Mutating a minibinder against a GK1464-like protein

The target is a GK1464-like domain-containing protein from Bacillaceae.

Target sequence: MDNISREALISEMNDTLKHMLEKYDLDDIGIFEEEGEGNRFYLGYTVRKNGEVFMIHMPFEKDENGNLARLEKSWAIESDEVDTRGYDNLDDVFNYLEMGF

Starting binder: MSRRRRRAVIEIEVEEDDDDEDDGEPRYIIIVRLTRSDGGEIRVRMYIFSKESIRYIIRRGRKRLEARLEEEEEEQ

Structure prediction before any mutation:
């Protein structure tokens, strides 16, 4: 199955939030969703760590049934100081945040 | 003087879940919505656990949508 239900994906992400909060020593974490024009959709996490807010997300397109097709298999990180992409997994993302880039 | 007739509105909505149930789900929903005069809309929805995060999240979400407006103006 190439596409996944939006609700199913968000449910899985919600189940991991408290674990991530503790594992990466975050001030706060939550689901990030962005709906834009057309069928473009961004999904990921809003994170607060050491007083700074990071938006960590991945781009999708919604299909005719409202299911999500991943456009890229990498995370992007956006904050006041940073706008970078190409992270293959969340460990790489949070390692970057720990170093303050 | 030249004036821009195209306007965009950024609206912010904060919802709090008053449910006493501690099921590990976020308690606050921050919605930042950009609406252009032609009807185009971008909606950012963020779910958070801590009330202390609300102010920071609002500021960051608003800045993201303002950057989208700036990019559009440059492309004209």
């Amino acid at each position: 199955m190439d596409n996944i239900s939006r609700e199913a994906l968000i449910s899985e992400m919600n189940d991991t939030l408290k674990h991530m909060l503790e594992k990466y020593d975050l001030d706060d974490i939550g689901i990030f969703e962005e709906e834009g024009e057309g069928n473009r959709f961004y999904l990921g996490y809003t994170v607060r760590k050491n007083g700074e807010v990071f938006m960590i997300h991945m781009p999708f397109e919604k299909d005719e049934n409202g299911n999500l097709a991943r456009l890229e298999k990498s995370w992007a990180i956006e904050s006041d100081e940073v706008d970078t992409r190409g992270y293959d997994n969340l460990d790489d993302v949070f390692n970057y945040l720990e170093m303050g880039f | 003087m030249s004036r821009r007739r195209r306007r965009a509105v950024i609206e912010i909505e904060v919802e709090e879940d008053d449910d006493d149930e501690d099921d590990g789900e976020p308690r606050y929903i921050i919605i930042v919505r950009l609406t252009r005069s032609d009807g185009g809309e971008i909606r950012v929805r963020m779910y958070i656990f801590s009330k202390e995060s609300i102010r920071y999240i609002i500021r960051r979400g608003r800045k993201r949508l303002e950057a989208r407006l700036e990019e559009e103006e440059e492309e004209q």

Every structure and binding outcome here comes from prediction, and nothing was measured.

1. What does G40N+R60K do to the starting binder? Result: the predicted effect is strongly negative, and the complex cannot be modelled reliably. Binder G40 only grazes target E37, but R60 lies against target V53, M55 and S79 while forming salt bridges with E78 and D80. Lysine may be unable to do both jobs, though G40N could also be responsible.

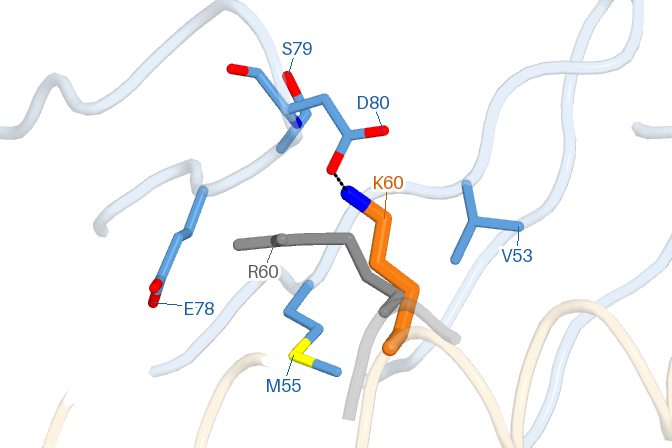
Binder R60K near target V53, M55, E78, S79 and D80; in close-ups, old side chains are gray, new ones orange and target residues blue. Throughout, dashed lines are the polar contacts of just the one model drawn; a bond that most other predictions lack is treated as absent in the text.

2. How does R64K+R68E fare? Result: a large negative predicted effect. Binder R64 rests on target F32 and M55 and pairs with E34 and E78, whereas lysine hardly reaches E34. Binder position 68 trades its salt bridge to target E34 for likely repulsion from E37, and the binder shifts.

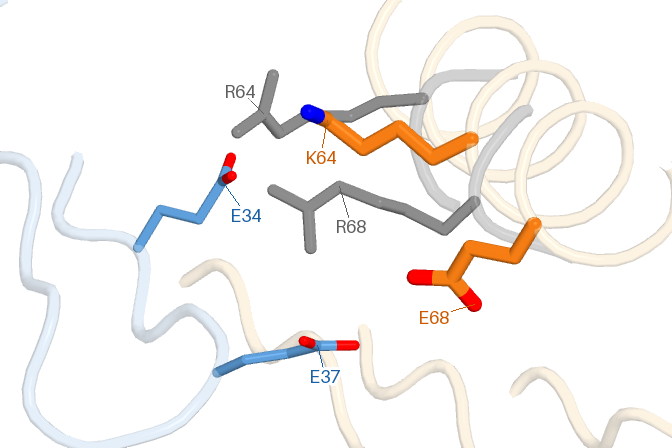
R64K+R68E near target E34 and E37, with the parent overlaid on the new pose.

3. What about E41F+Y56Q+R68M? Result: the predicted effect is sharply negative. Binder F41 gains a backbone hydrogen bond to target E37, and Q56 leaves target R48 for G51 and V53. These gains apparently cannot offset losses such as the salt bridge to target E34, which neutral M68 cannot make.

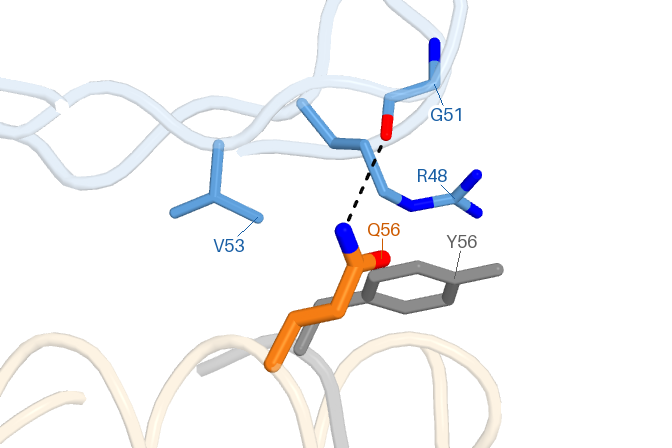
Y56Q with target R48, G51 and V53.

4. Does R5Y+R43I+V44I change the picture? Result: negative, by prediction. Binder position 5 stays off the target, and I44 touches target F32 and E34 as valine did. Binder I43 keeps the backbone bond to target E35 but loses the salt bridge, and binder R45 loses its own to target E33.

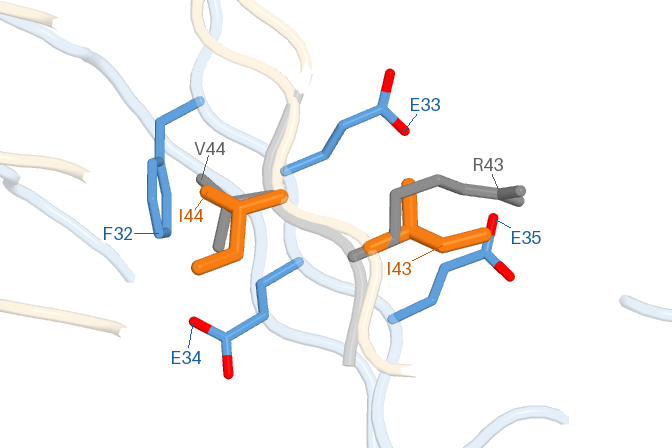
V44I and R43I beside target F32, E33, E34 and E35.

5. What happens with F49Y+E52I? Result: the predicted effect is heavily negative, with no trustworthy binding pose. In the parent, binder F49 sits against target L17 and bonds to D28 through its backbone, while binder E52 just brushes target R48. An added hydroxyl may suit the leucine patch poorly, but the mutations cannot be separated.

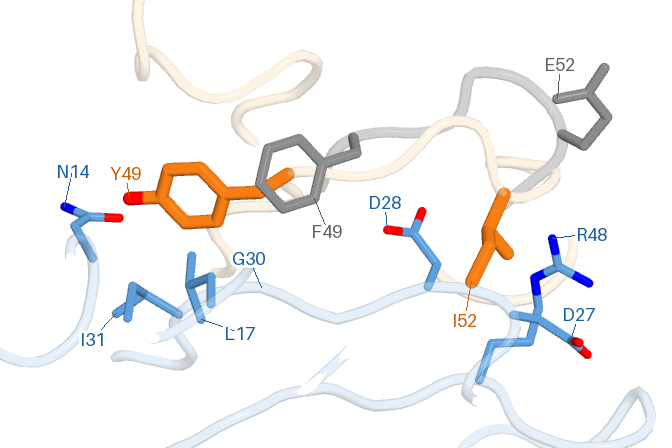
F49Y+E52I overlaid on the parent's pose, near target L17, D28 and R48.

6. And D22V+E52A+R59E+R64N? Result: a large negative effect is predicted, and the binder's placement becomes uncertain. Binder D22 and E52 had little or no target contact. More plausibly, the cost comes from turning binder R59, the partner of target D80, into an acid and removing R64's bridges to target E34 and E78.

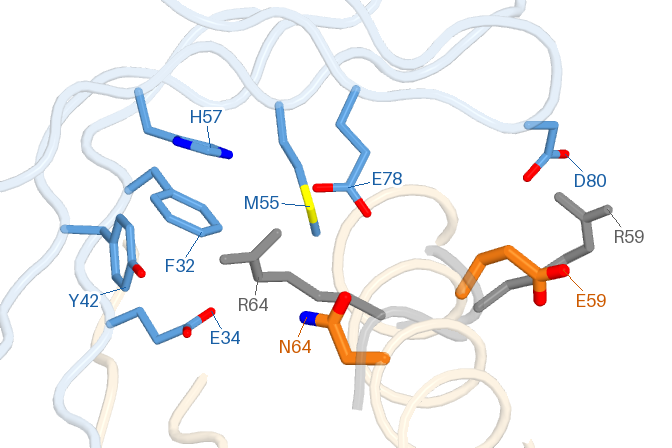
R64N and R59E overlaid on the parent's pose, near target F32, E34, M55, E78 and D80.

7. How does the binder respond to R45H+F49W? Result: the predicted effect is strongly negative, leaving no dependable pose. Binder R45 had backbone and charge pairing with target E33, and F49 touched target L17. Tryptophan may be too bulky there, although the histidine could contribute.

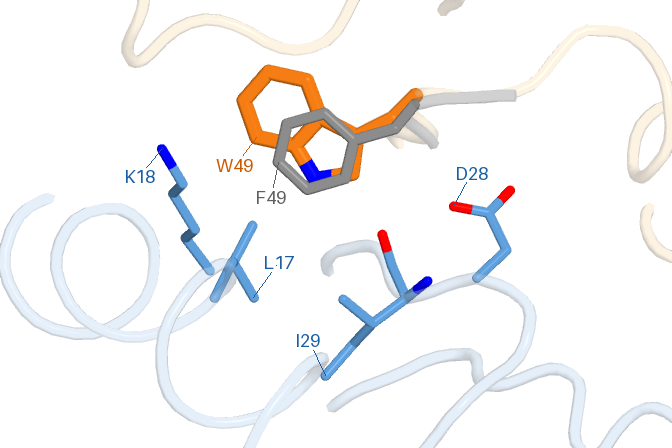
F49W near target L17, K18, D28 and I29.

8. What comes of D22L+E25N? Result: the predicted effect is positive, and this variant becomes the parent. Neither binder loop position touches the target consistently, before or after, so contacts do not explain the gain. Removing acids may reduce long-range repulsion from this acidic target.

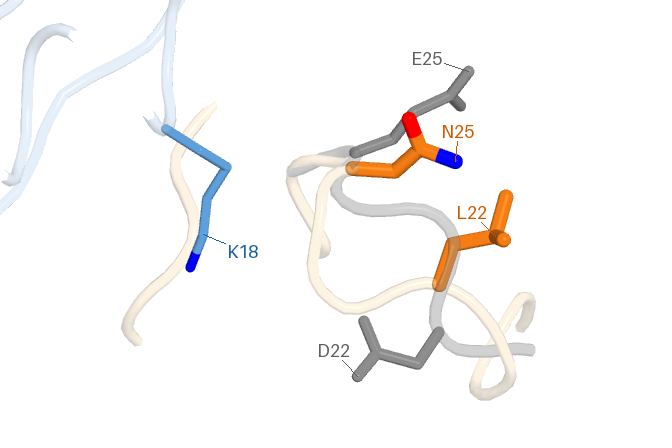
D22L+E25N with target K18.

9. Where does R43T+I57V+A67K lead? Result: to a positive predicted effect and a new parent. Binder K67 forms a salt bridge with target D83 that alanine could not, and V57 keeps the contacts with target T46 and V53. Binder T43 retains only the backbone bond to target E35, so that salt bridge looks dispensable. No mutation can be credited alone.

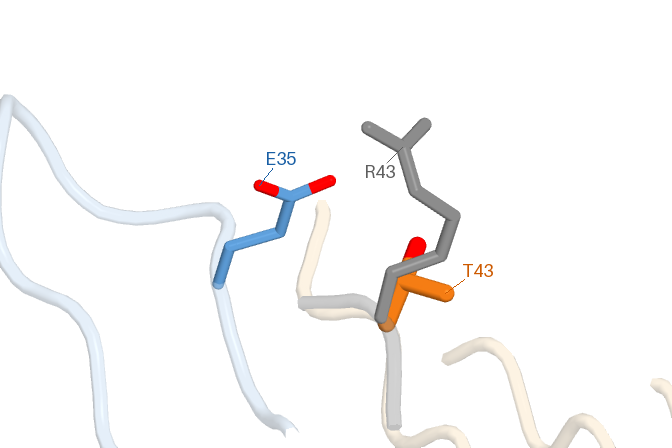
R43T beside target E35.

10. What does R59W+R68V bring? Result: the predicted effect is steeply negative, and no convincing complex emerges. In the parent, binder R59 pairs with target D80, and R68 with target E34 and E37. Hydrophobic replacements would leave those acids without these partners.

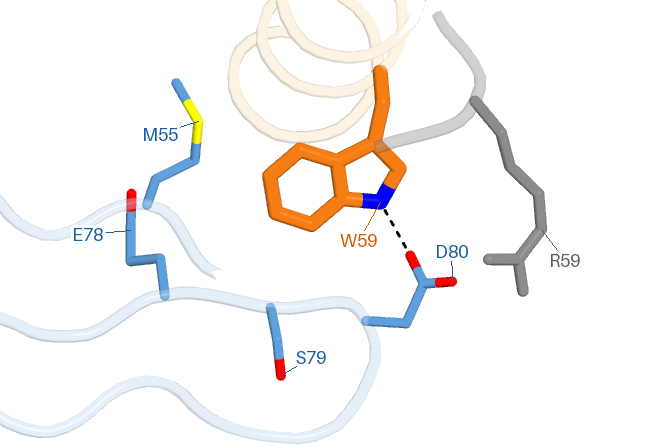
R59W near target M55, E78, S79 and D80.

11. How about R36N+V44K? Result: a strongly negative predicted effect, without a reliable pose. Binder R36 had a salt bridge to target E37, and V44 nestled against target F32 and E34. Lysine might seem a match for that glutamate, but probably fits badly against the aromatic ring.

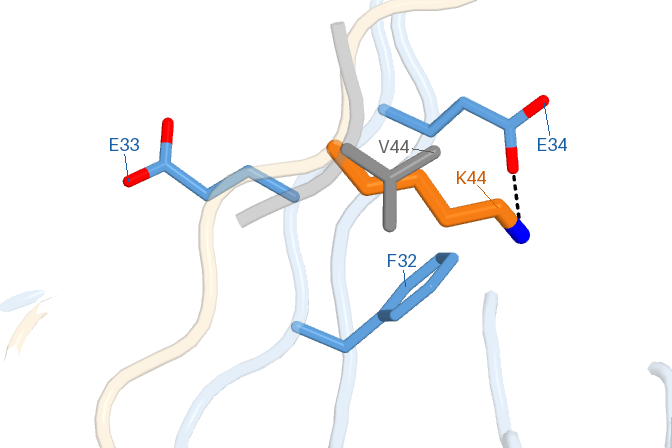
V44K beside target F32, E33 and E34.

12. What follows from M46D+F49Y+R60K? Result: the predicted effect is negative. Binder D46 hydrogen-bonds to target T46 but gives up methionine's contact with F32. Binder Y49 keeps target L17 while losing K18 and I29, and K60 retains only target M55, with no salt bridges. A pose survives, so neither F49Y nor R60K necessarily abolishes it.

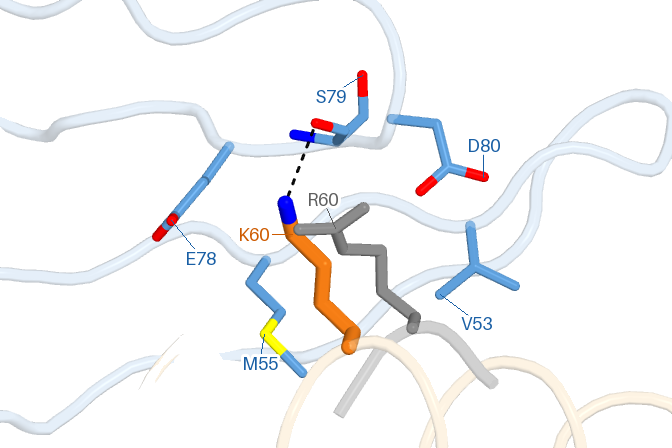
R60K with target V53, M55, E78, S79 and D80.

13. Does R45I+I48T make a difference? Result: a negative one is predicted. The binder slides, moving the backbone bond at its position 45 from target E33 to E35, displacing binder T43 as that residue's partner. Binder T48 bonds to the backbone of target I31, where isoleucine leaned on D28.

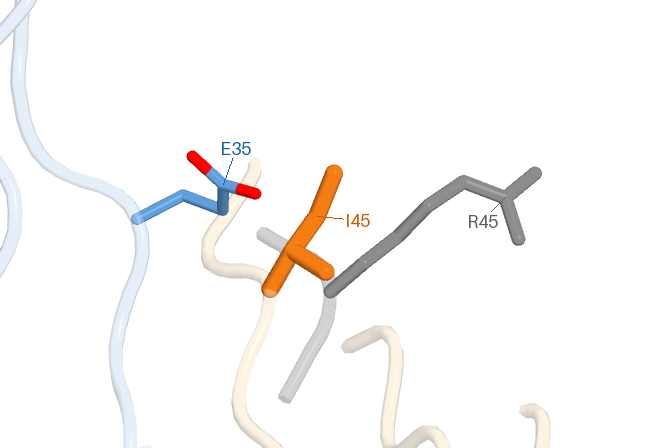
R45I near target E35, with the parent overlaid on the new pose.

14. What is the effect of F49I+R64P? Result: strongly negative in the prediction, with the pose left unresolved. Proline removes binder R64's contacts with target F32, E34, M55, H57 and E78, and probably disrupts the binder's helix. Binder I49 may also fall short of target L17, K18 and I29, which phenylalanine covered.

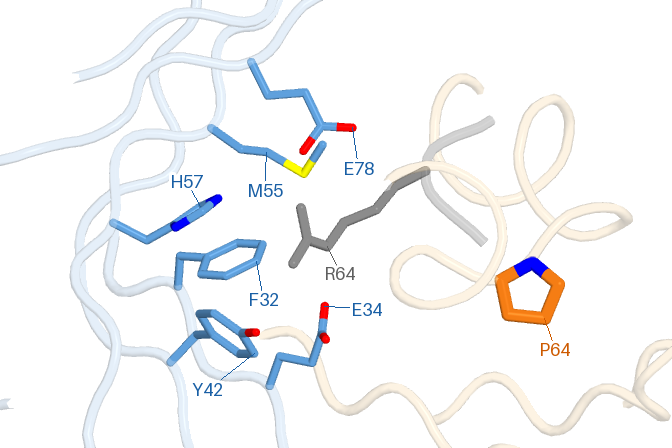
R64P overlaid on the parent's pose, near target F32, E34, M55, H57 and E78.

15. How does R45Y+I48V turn out? Result: the predicted effect is negative. As in trial 13, binder position 45 slips from target E33 to E35, and V48 loses target D28 and merely skims I31. Both trials shrink binder I48, suggesting that it helps hold the strands in register.

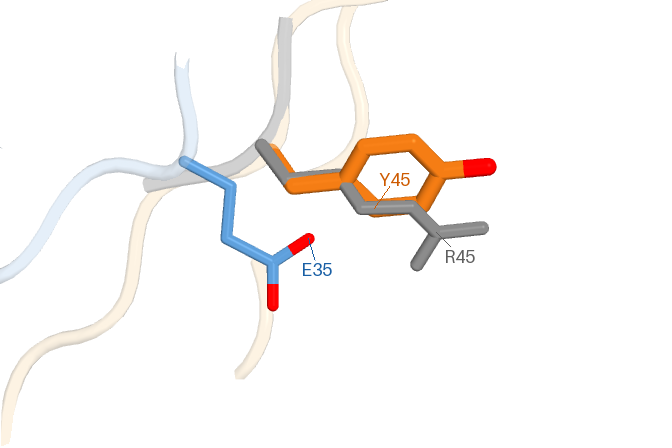
R45Y near target E35, with the parent overlaid on the new pose.

16. What about E52F+R59K? Result: prediction gives a negative effect. Binder F52 stays as marginal to target R48 as glutamate was, while K59 loses the salt bridge to target D80. Charge alone seems insufficient, perhaps because arginine's reach is needed.

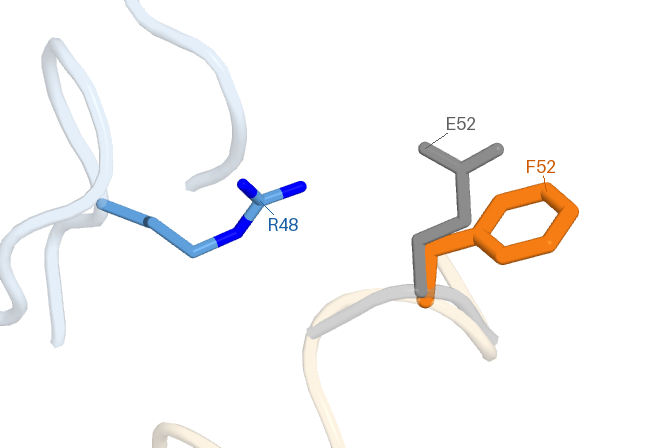
E52F beside target R48.

17. What does R36K+S53D+R68L do? Result: the predicted effect is markedly negative. Binder K36 still pairs with target E37, and D53 gains a salt bridge to target R48. However, serine's hydrogen bond to target D28 disappears, as do binder R68's bridges to target E34 and E37. The pose shifts, pulling binder F49 off target L17 and K18.

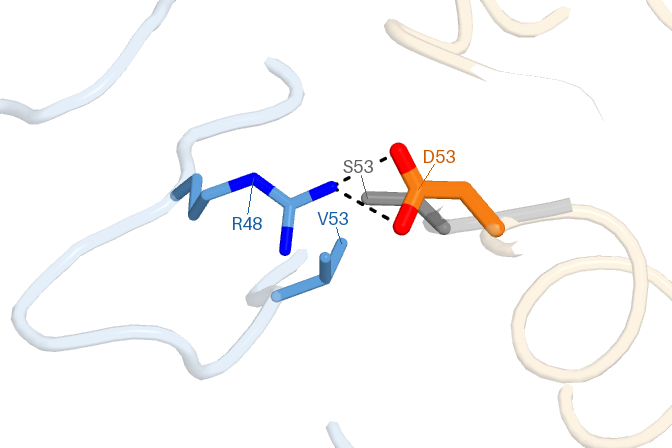
S53D near target R48 and V53, with the parent overlaid on the new pose.

18. How does D23L+R45I+F49M+E72L fare? Result: the predicted effect is positive, making this the parent. Binder L23 gains contact with target N14, M49 keeps target L17 and D28, and L72 removes a like charge near target E37. Binder R36's bridge to target E37 and R68's to E34 are lost without outweighing the gains. Binder I45 stays paired with target E33, which points to I48T as the cause of the slide in trial 13.

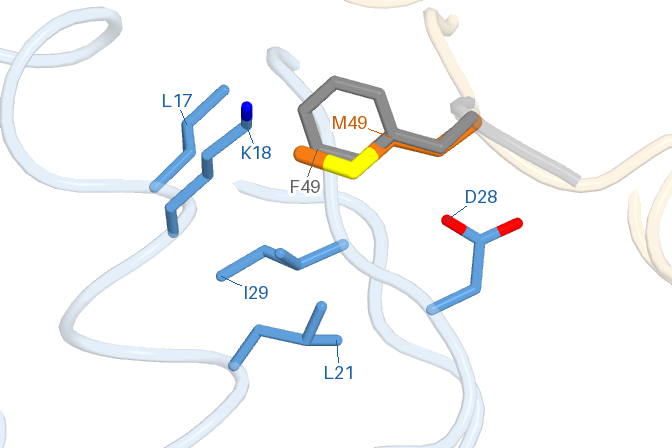
F49M with target L17, K18, L21, D28 and I29.

19. What happens with G24Y+M49V+R68H? Result: a large negative effect is predicted. Binder Y24 reaches target L17 and K18, but the shorter V49 loses L17 and keeps only its backbone bond to target D28. Binder H68 drops out of steady contact, ending the salt bridge to target E37.

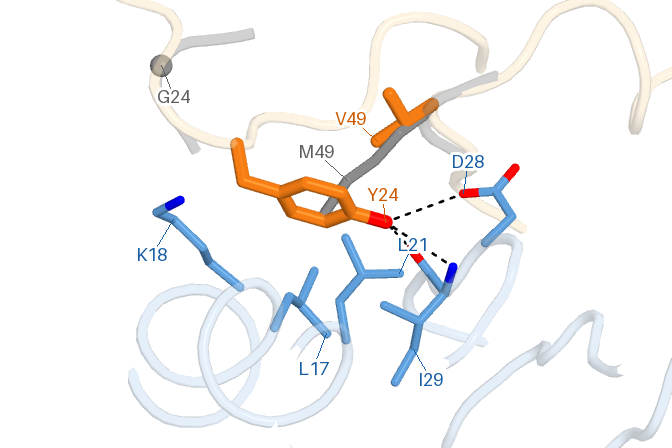
M49V and G24Y near target L17, K18, L21, D28 and I29.

The best design is the one from trial 18, predicted to be far better than the start, with a confidently modelled interface. It carries D22L+D23L+E25N+R43T+R45I+F49M+I57V+A67K+E72L.

Final binder: MSRRRRRAVIEIEVEEDDDDELLGNPRYIIIVRLTRSDGGEITVIMYIMSKESIRYVIRRGRKRLEKRLEELEEEQ

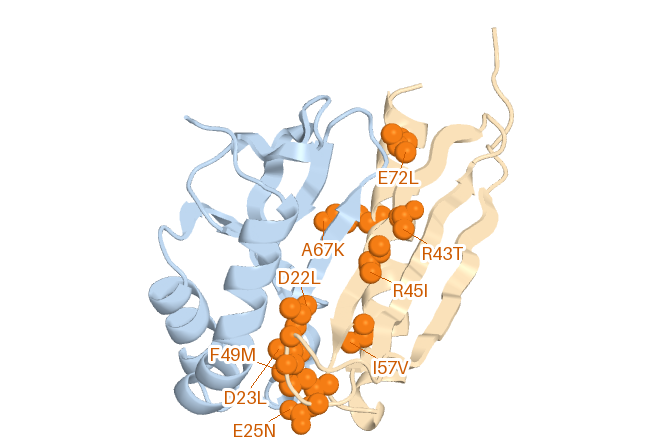
The final complex, with the target pale blue, the binder pale orange and side chains changed from the start as orange spheres.

What does this target want? The predictions favor a binder strand whose positions 43, 45 and 47 pair through the backbone with target E35, E33 and I31, with no need for arginine at 43 or 45. They favor nonpolar side chains nearby: binder V44 and M46 against target F32, I48 against D28, valine or isoleucine at 57 against T46 and V53, and methionine or phenylalanine at 49 against L17. Binder S53 and Y56 engage target R48, with S53 also bonding to D28.

Along the binder's helix, the predictions favor long, basic side chains: R59, R60 and K63 for target D80, R60 and R64 for E78, R64 for E34, K67 for D83 and R68 for E37. Every variant replacing binder R59, R60, R64 or R68 fares worse, even with lysine where tried, although each carries other mutations. The predictions also argue against charge at binder 44 or 46, a smaller residue at 48, and surplus acids in the binder's loop at 22 to 25.